The target is a ketosteroid isomerase-like protein from Tumebacillus.

Target sequence: MNKTLIAELNLFLKRYEDATNSHDFAQVAELIAEDAIYWFTDSSCEGIAAIRAYFDQGWATVKEEVYSIRGVRWIAQSDTVSTCTYEFYWQGYIEGVLCEGGGRGTNVLVKQGGRWQIIHEHLSIEQK

Starting binder: QPEASDPELRRRAAEVRRRLPRVFKSVEINPDDLDLKLRSGRPATVPRDEAADVLRQFLERASQ

Co-folded model of the target and the binder:
Amino acid sequence: MNKTLIAELNLFLKRYEDATNSHDFAQVAELIAEDAIYWFTDSSCEGIAAIRAYFDQGWATVKEEVYSIRGVRWIAQSDTVSTCTYEFYWQGYIEGVLCEGGGRGTNVLVKQGGRWQIIHEHLSIEQK
Amino acid sequence: QPEASDPELRRRAAEVRRRLPRVFKSVEINPDDLDLKLRSGRPATVPRDEAADVLRQFLERASQ
Repeated sequence: MNKTLIAELNLFLKRYEDATNSHDFAQVAELIAEDAIYWFTDSSCEGIAAIRAYFDQGWATVKEEVYSIRGVRWIAQSDTVSTCTYEFYWQGYIEGVLCEGGGRGTNVLVKQGGRWQIIHEHLSIEQK
Repeated sequence: QPEASDPELRRRAAEVRRRLPRVFKSVEINPDDLDLKLRSGRPATVPRDEAADVLRQFLERASQ
């Protein structure tokens, strides 16, 4: 197990969490491949334009959203390709009513030009 | 607070969906929870025993 690589990957996920909480897709876009595929819990988005629209609509709907990633496991990793699983949680206001949600995620990352980028994110609702 | 009956909660859920169509894709009462599917794609759930109050809050704000 390469401790330096895992620390680097954990820092990437922290950046992703922080970018998501900035509510500014320009920051999120720096961490996502232009042709990334996101399978959200209720829709599929292919390419950065569709992913931007999903994020922007989410922030417009859920005010003061706080998003967190927990329980990260790097289930496969190399210097150029890595895959993790995690739990995600969010909280925010919908039409002034405090709501929360969450689930599980799987992300595939590639390192291109010295930078890690998400090429795929697959989210599912937490099992009951 | 006593739980509202299922028919009453279903009526409130339908009213919330009708009043806030640009926010909710669906609003459904299940045995264990109130399931809120947002048009933004993120699922939100509320414990069943809180469903009546949450639906009331949405209807109250939709009237303002």

All structures and binding outcomes here were predicted by a model rather than measured.

The first trial, T45→Q, ranked better than the starting design and became the incumbent. The start had no reliable placement on the target, whereas Q45, in the binder's third strand, formed a backbone-to-backbone hydrogen bond with target E100. That bond uses no side chain, so glutamine may have helped indirectly by settling the strand.

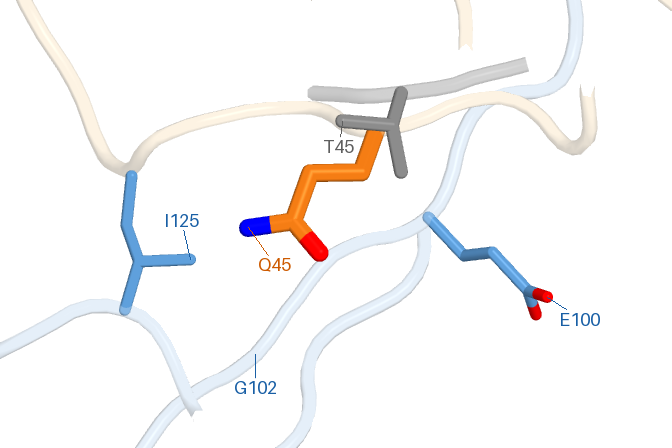
T45→Q near target E100, G102 and I125, with the old side chain gray, the new one orange and target residues blue. Throughout, dashed lines are the polar contacts of just the one model drawn; only those that persist from model to model count as bonds in the text.

R42→H, in the same strand, was expected to give a much weaker binder and was dropped. Arginine had formed a salt bridge with target E65 and rested against W90. With the shorter, mostly neutral histidine, the model found no convincing pose, suggesting that this version of the binder relied on the charge pair.

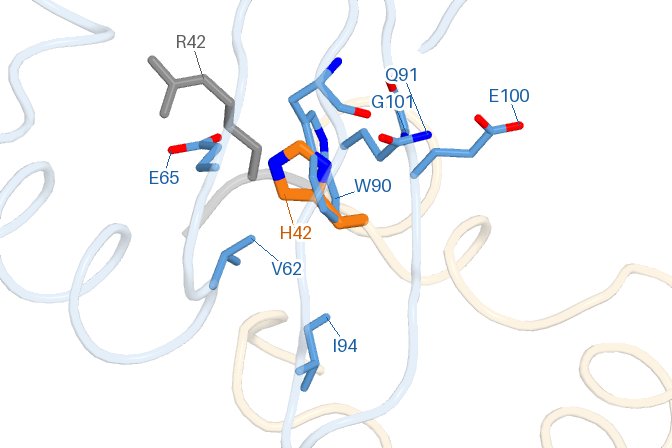
R42→H overlaid on the earlier pose, near target V62, E65 and W90.

F24→W/P43→L ranked far worse. Loop residue F24 had only grazed target I94, while P43 in the third strand lay against target T41 and I125 and made a backbone hydrogen bond to W90. No dependable pose remained, and either enlarged side chain could have been responsible.

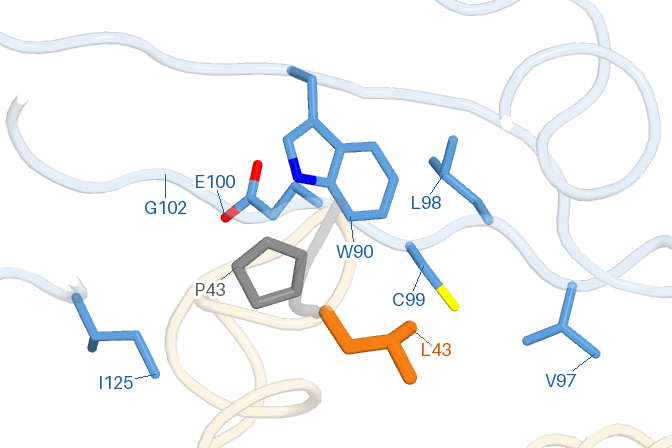
P43→L overlaid on the earlier pose, near target W90, E100 and I125.

P43→V was expected to enhance affinity greatly and was kept. Valine retained only the contact with target I125. Elsewhere, binder R61 gained a hydrogen bond to the backbone of target G96, and binder G41 lost its bond to target Y54. Valine suits strands and restores the backbone NH that proline lacks, which may explain more than the contacts do.

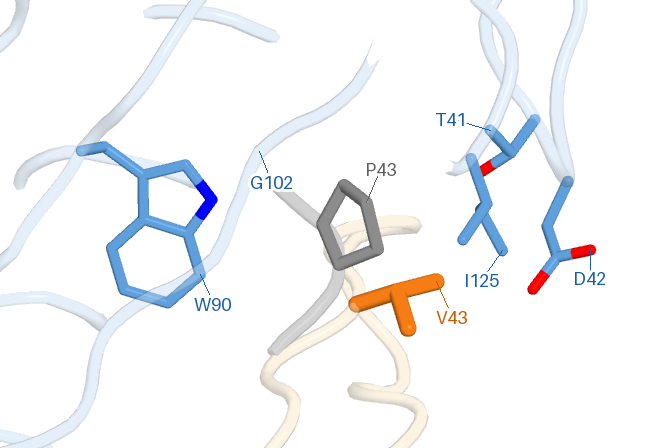
P43→V beside target T41, W90 and I125.

V43→Y/R61→L was computed to be strongly unfavorable. Tyrosine still touched target I125 and added a hydrogen bond to target D42, and binder L20 and F24 gained contacts. Leucine at 61, in the second helix, stayed against target G96 but could not supply arginine's hydrogen bond. That loss or the bulk at 43 may have outweighed the gains.

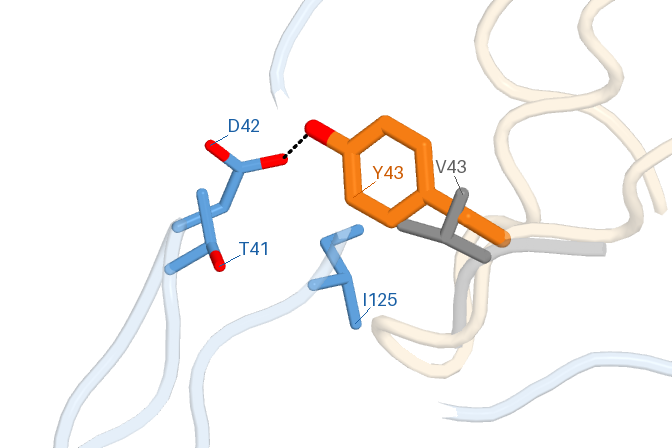
V43→Y beside target T41, D42 and I125.

D35→S/R42→H ranked better and became the incumbent. Position 35, in the second strand, had no lasting target contact either way. H42 replaced the salt bridge to target E65 with a hydrogen bond and nestled against G58, V62, E65 and W90. Binder L20, F24 and L38 also picked up target E95, I94 and T61, respectively. Histidine had fared badly earlier, so its value apparently depended on its company, perhaps V43 or S35.

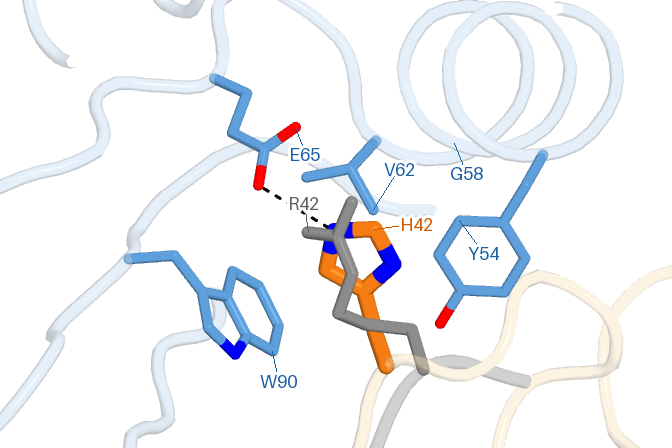
R42→H among target Y54, G58, V62, E65 and W90.

V43→L/Q45→S was expected to reduce affinity sharply. These third-strand residues had provided the contact with target I125 and the backbone bond to E100, and the variant could not be placed with confidence. Both new residues tend to favor strands less than valine does, though their effects could not be separated.

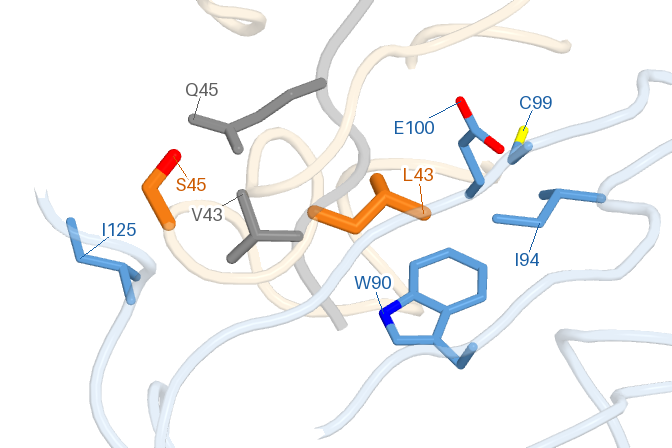
V43→L/Q45→S near target W90, E100 and I125.

V43→W ranked far worse. Valine's fit against target I125 gave way to an uncertain pose. As a lone mutation, this was the clearest sign that the position has little room for a large ring.

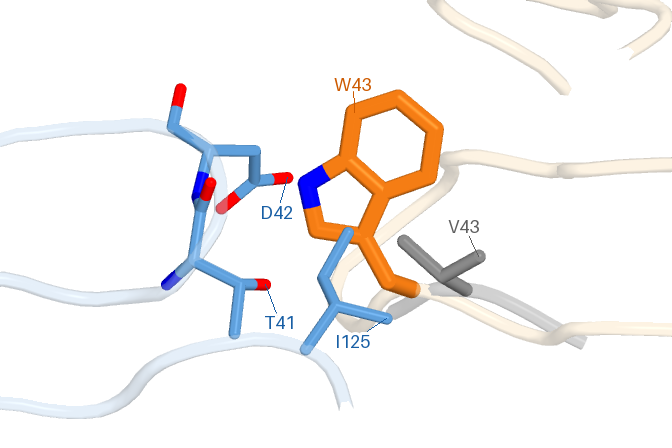
V43→W beside target T41, D42 and I125.

A44→W, next along the strand, was computed to be highly unfavorable. Alanine had touched target W90 and C99, and tryptophan reached V97 and E100 as well. However, binder Q45 lost its backbone bond to E100, F24 lost target I94, and F58 lost target C99. The ring probably wedged the surrounding interface apart.

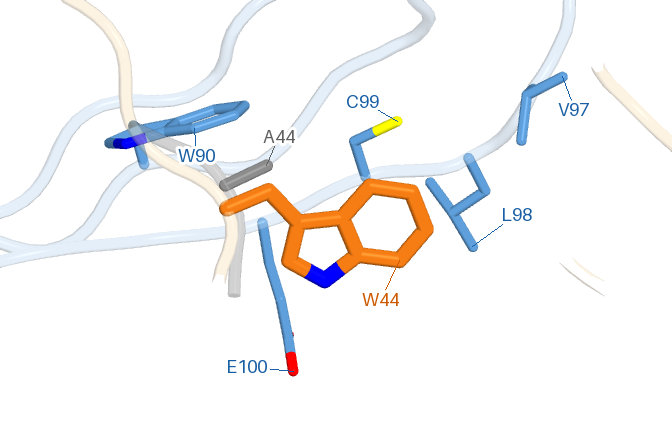
A44→W against target W90, V97, C99 and E100.

R19→A/L20→F was expected to make a stronger binder and was carried forward. Position 19, in the first helix, had no persistent target contact before or after, and loop residue F20 leaned on target E95 as leucine had. Binder L38 and S40 lost touch with target T61, and H42 stopped packing against E65 while keeping the hydrogen bond. The contacts do not explain this gain.

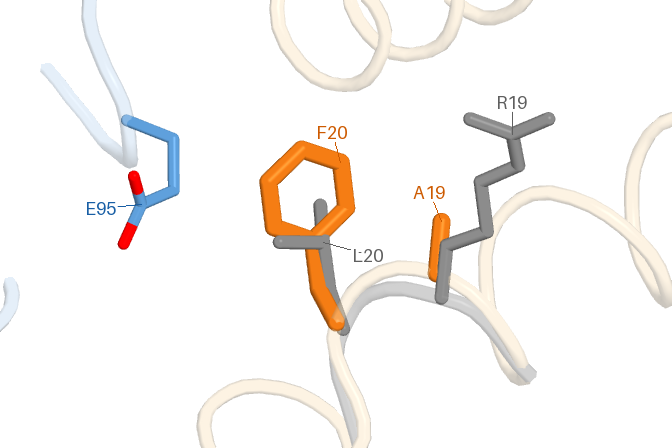
R19→A/L20→F with target E95.

F58→Q, in the second helix, ranked far worse. Phenylalanine had covered a hydrophobic patch formed by target I94, V97 and C99, and with glutamine no trustworthy pose emerged. A polar amide is presumably a poor cover for that greasy surface.

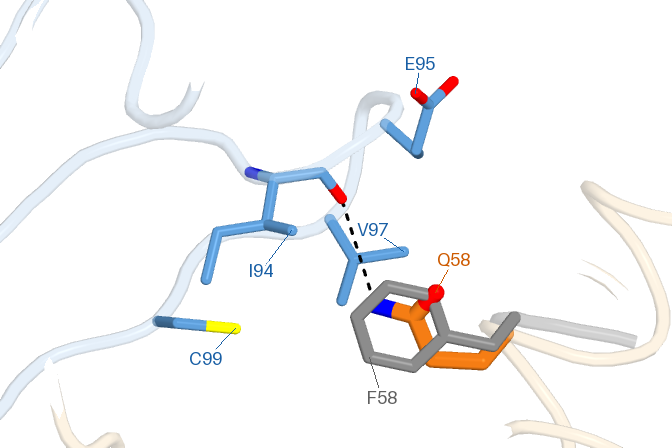
F58→Q near target I94, V97 and C99.

N30→Y/S40→A was computed to be roughly neutral, so the incumbent stayed. Position 30, in the first strand, made no regular contact with either side chain. Loop residue A40 kept serine's contact with target Q57 and added T61, while binder H42 lost target G58. The serine hydroxyl appeared dispensable.

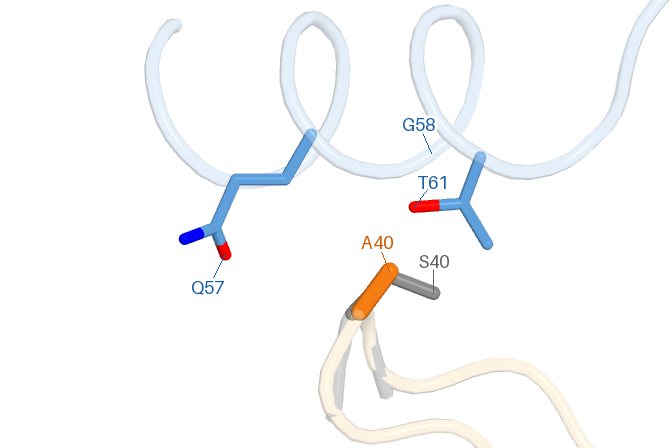
S40→A beside target Q57, G58 and T61.

H42→Q/V43→A was expected to be a far weaker binder. H42 had been sitting among target Y54, G58, V62 and W90 while bonding to E65, and V43 had met I125. The model could no longer settle on a pose, plausibly because it lost the ring, valine's branched side chain, or both.

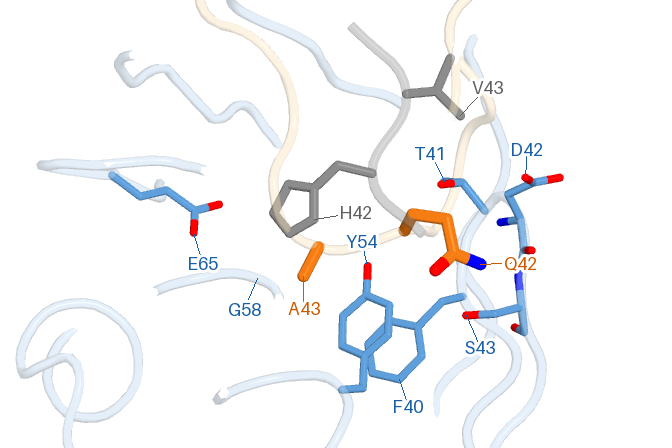
H42→Q/V43→A overlaid on the earlier pose, near target T41, Y54, G58 and E65.

G41→S/V54→A was computed to be very unfavorable. Binder G41, in the third strand, had made a backbone hydrogen bond to target T41, and V54 in the second helix had just brushed target V97. The pose became unreliable. Serine may have crowded the close backbone approach, or alanine may have loosened the binder's own packing.

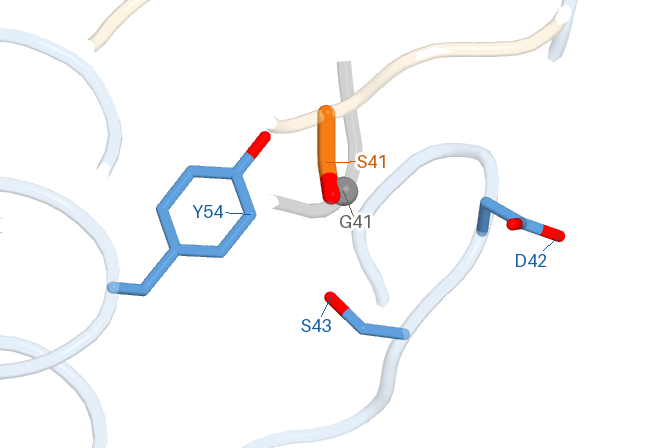
G41→S overlaid on the earlier pose, near target D42, S43 and Y54.

S63→A ranked about the same and was not adopted. Neither residue, near the end of the second helix, held a contact with the target, consistent with a position outside the interface.

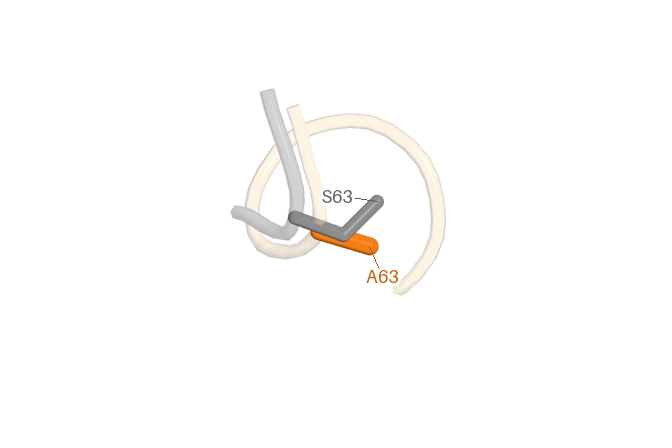
S63→A, with no target residue close enough to draw.

L38→Y/Q57→G was expected to reduce affinity greatly. In the second strand, tyrosine extended leucine's contact with target I94 to W90 and C99 and bonded to the E100 backbone. In the second helix, glycine gave up the contact with target V97. The binder shifted, pulling F20 and V23 off target E95 and F24 off I94. Tyrosine's bulk or glycine's weakening of the helix could have caused the move.

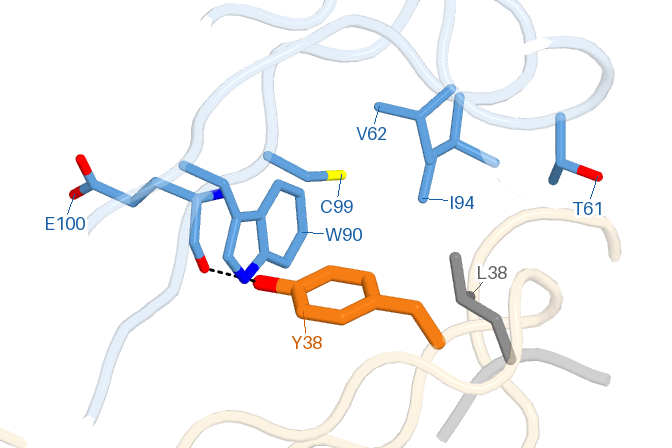
L38→Y among target W90, I94, C99 and E100.

L36→M/A44→S ranked far worse. L36 in the second strand had only skimmed target C99, while A44 had rested on W90, and the variant had no credible pose. A hydroxyl may be unwelcome against that ring, though methionine could also have disturbed the fold.

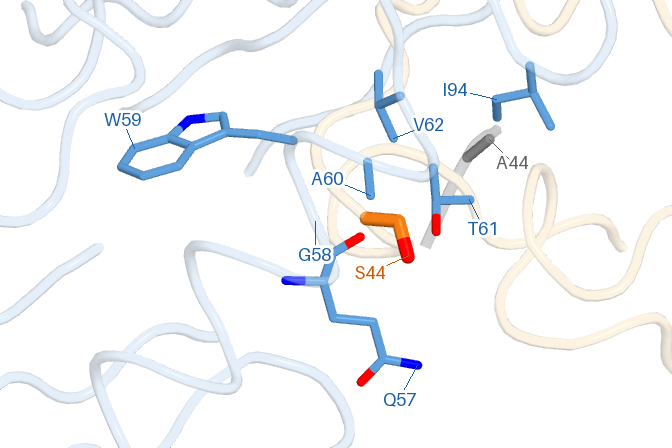
A44→S overlaid on the earlier pose, near target T61, V62 and I94.

L36→A/H42→D was expected to give a much weaker binder. Neither the light touch of L36 on target C99 nor the network around H42 could be recovered in a reliable pose. Aspartate would put a negative charge near target E65, a likely repulsion, but shrinking L36 may also have contributed.

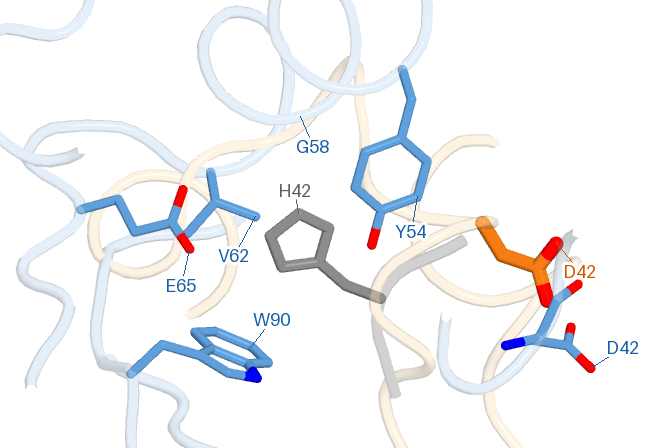
H42→D overlaid on the earlier pose, near target Y54, V62, E65 and W90.

The best design was therefore the incumbent from the tenth trial, carrying R19→A/L20→F/D35→S/R42→H/P43→V/T45→Q. It ranked far better than the start and had a confidently predicted interface.

Final binder: QPEASDPELRRRAAEVRRAFPRVFKSVEINPDDLSLKLRSGHVAQVPRDEAADVLRQFLERASQ

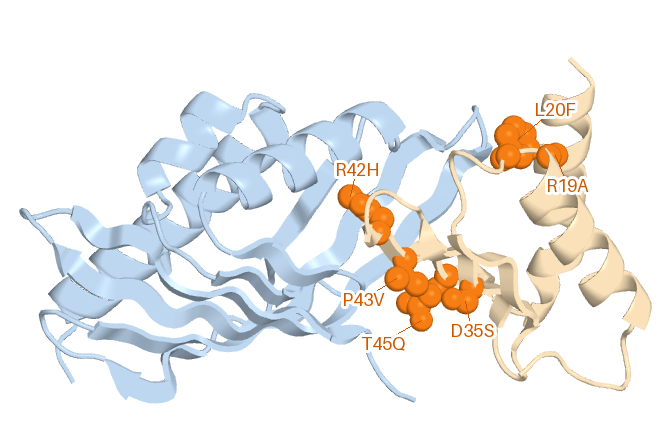
The final complex, with the target pale blue, the binder pale orange and the side chains that differ from the start as orange spheres.

The predictions favored a binder built around its third strand, with backbone hydrogen bonds from G41 to target T41 and from Q45 to target E100. Between them, position 42 did best with histidine, which bonded to target E65 and packed among Y54, G58, V62 and W90, although arginine was preferred in an earlier background. Position 43 favored compact, branched valine against target I125, and position 44 a small alanine against W90.

They also favored hydrophobic cover for target I94, V97 and C99, supplied by binder F58 with help from F24 and L38. Around the edges, binder F20 and V23 met target E95, R61 bonded to the E95 backbone, and K25 formed a salt bridge with target D42.

The clearest things to avoid were tryptophan at 43 or 44 and polar glutamine at 58. Paired mutations argued more tentatively against an acid at 42, serine at 41 or 44, and tyrosine at 38. Extra contacts from a bulky side chain repeatedly came with a worse prediction, so on this target a close fit appeared to matter more than reach.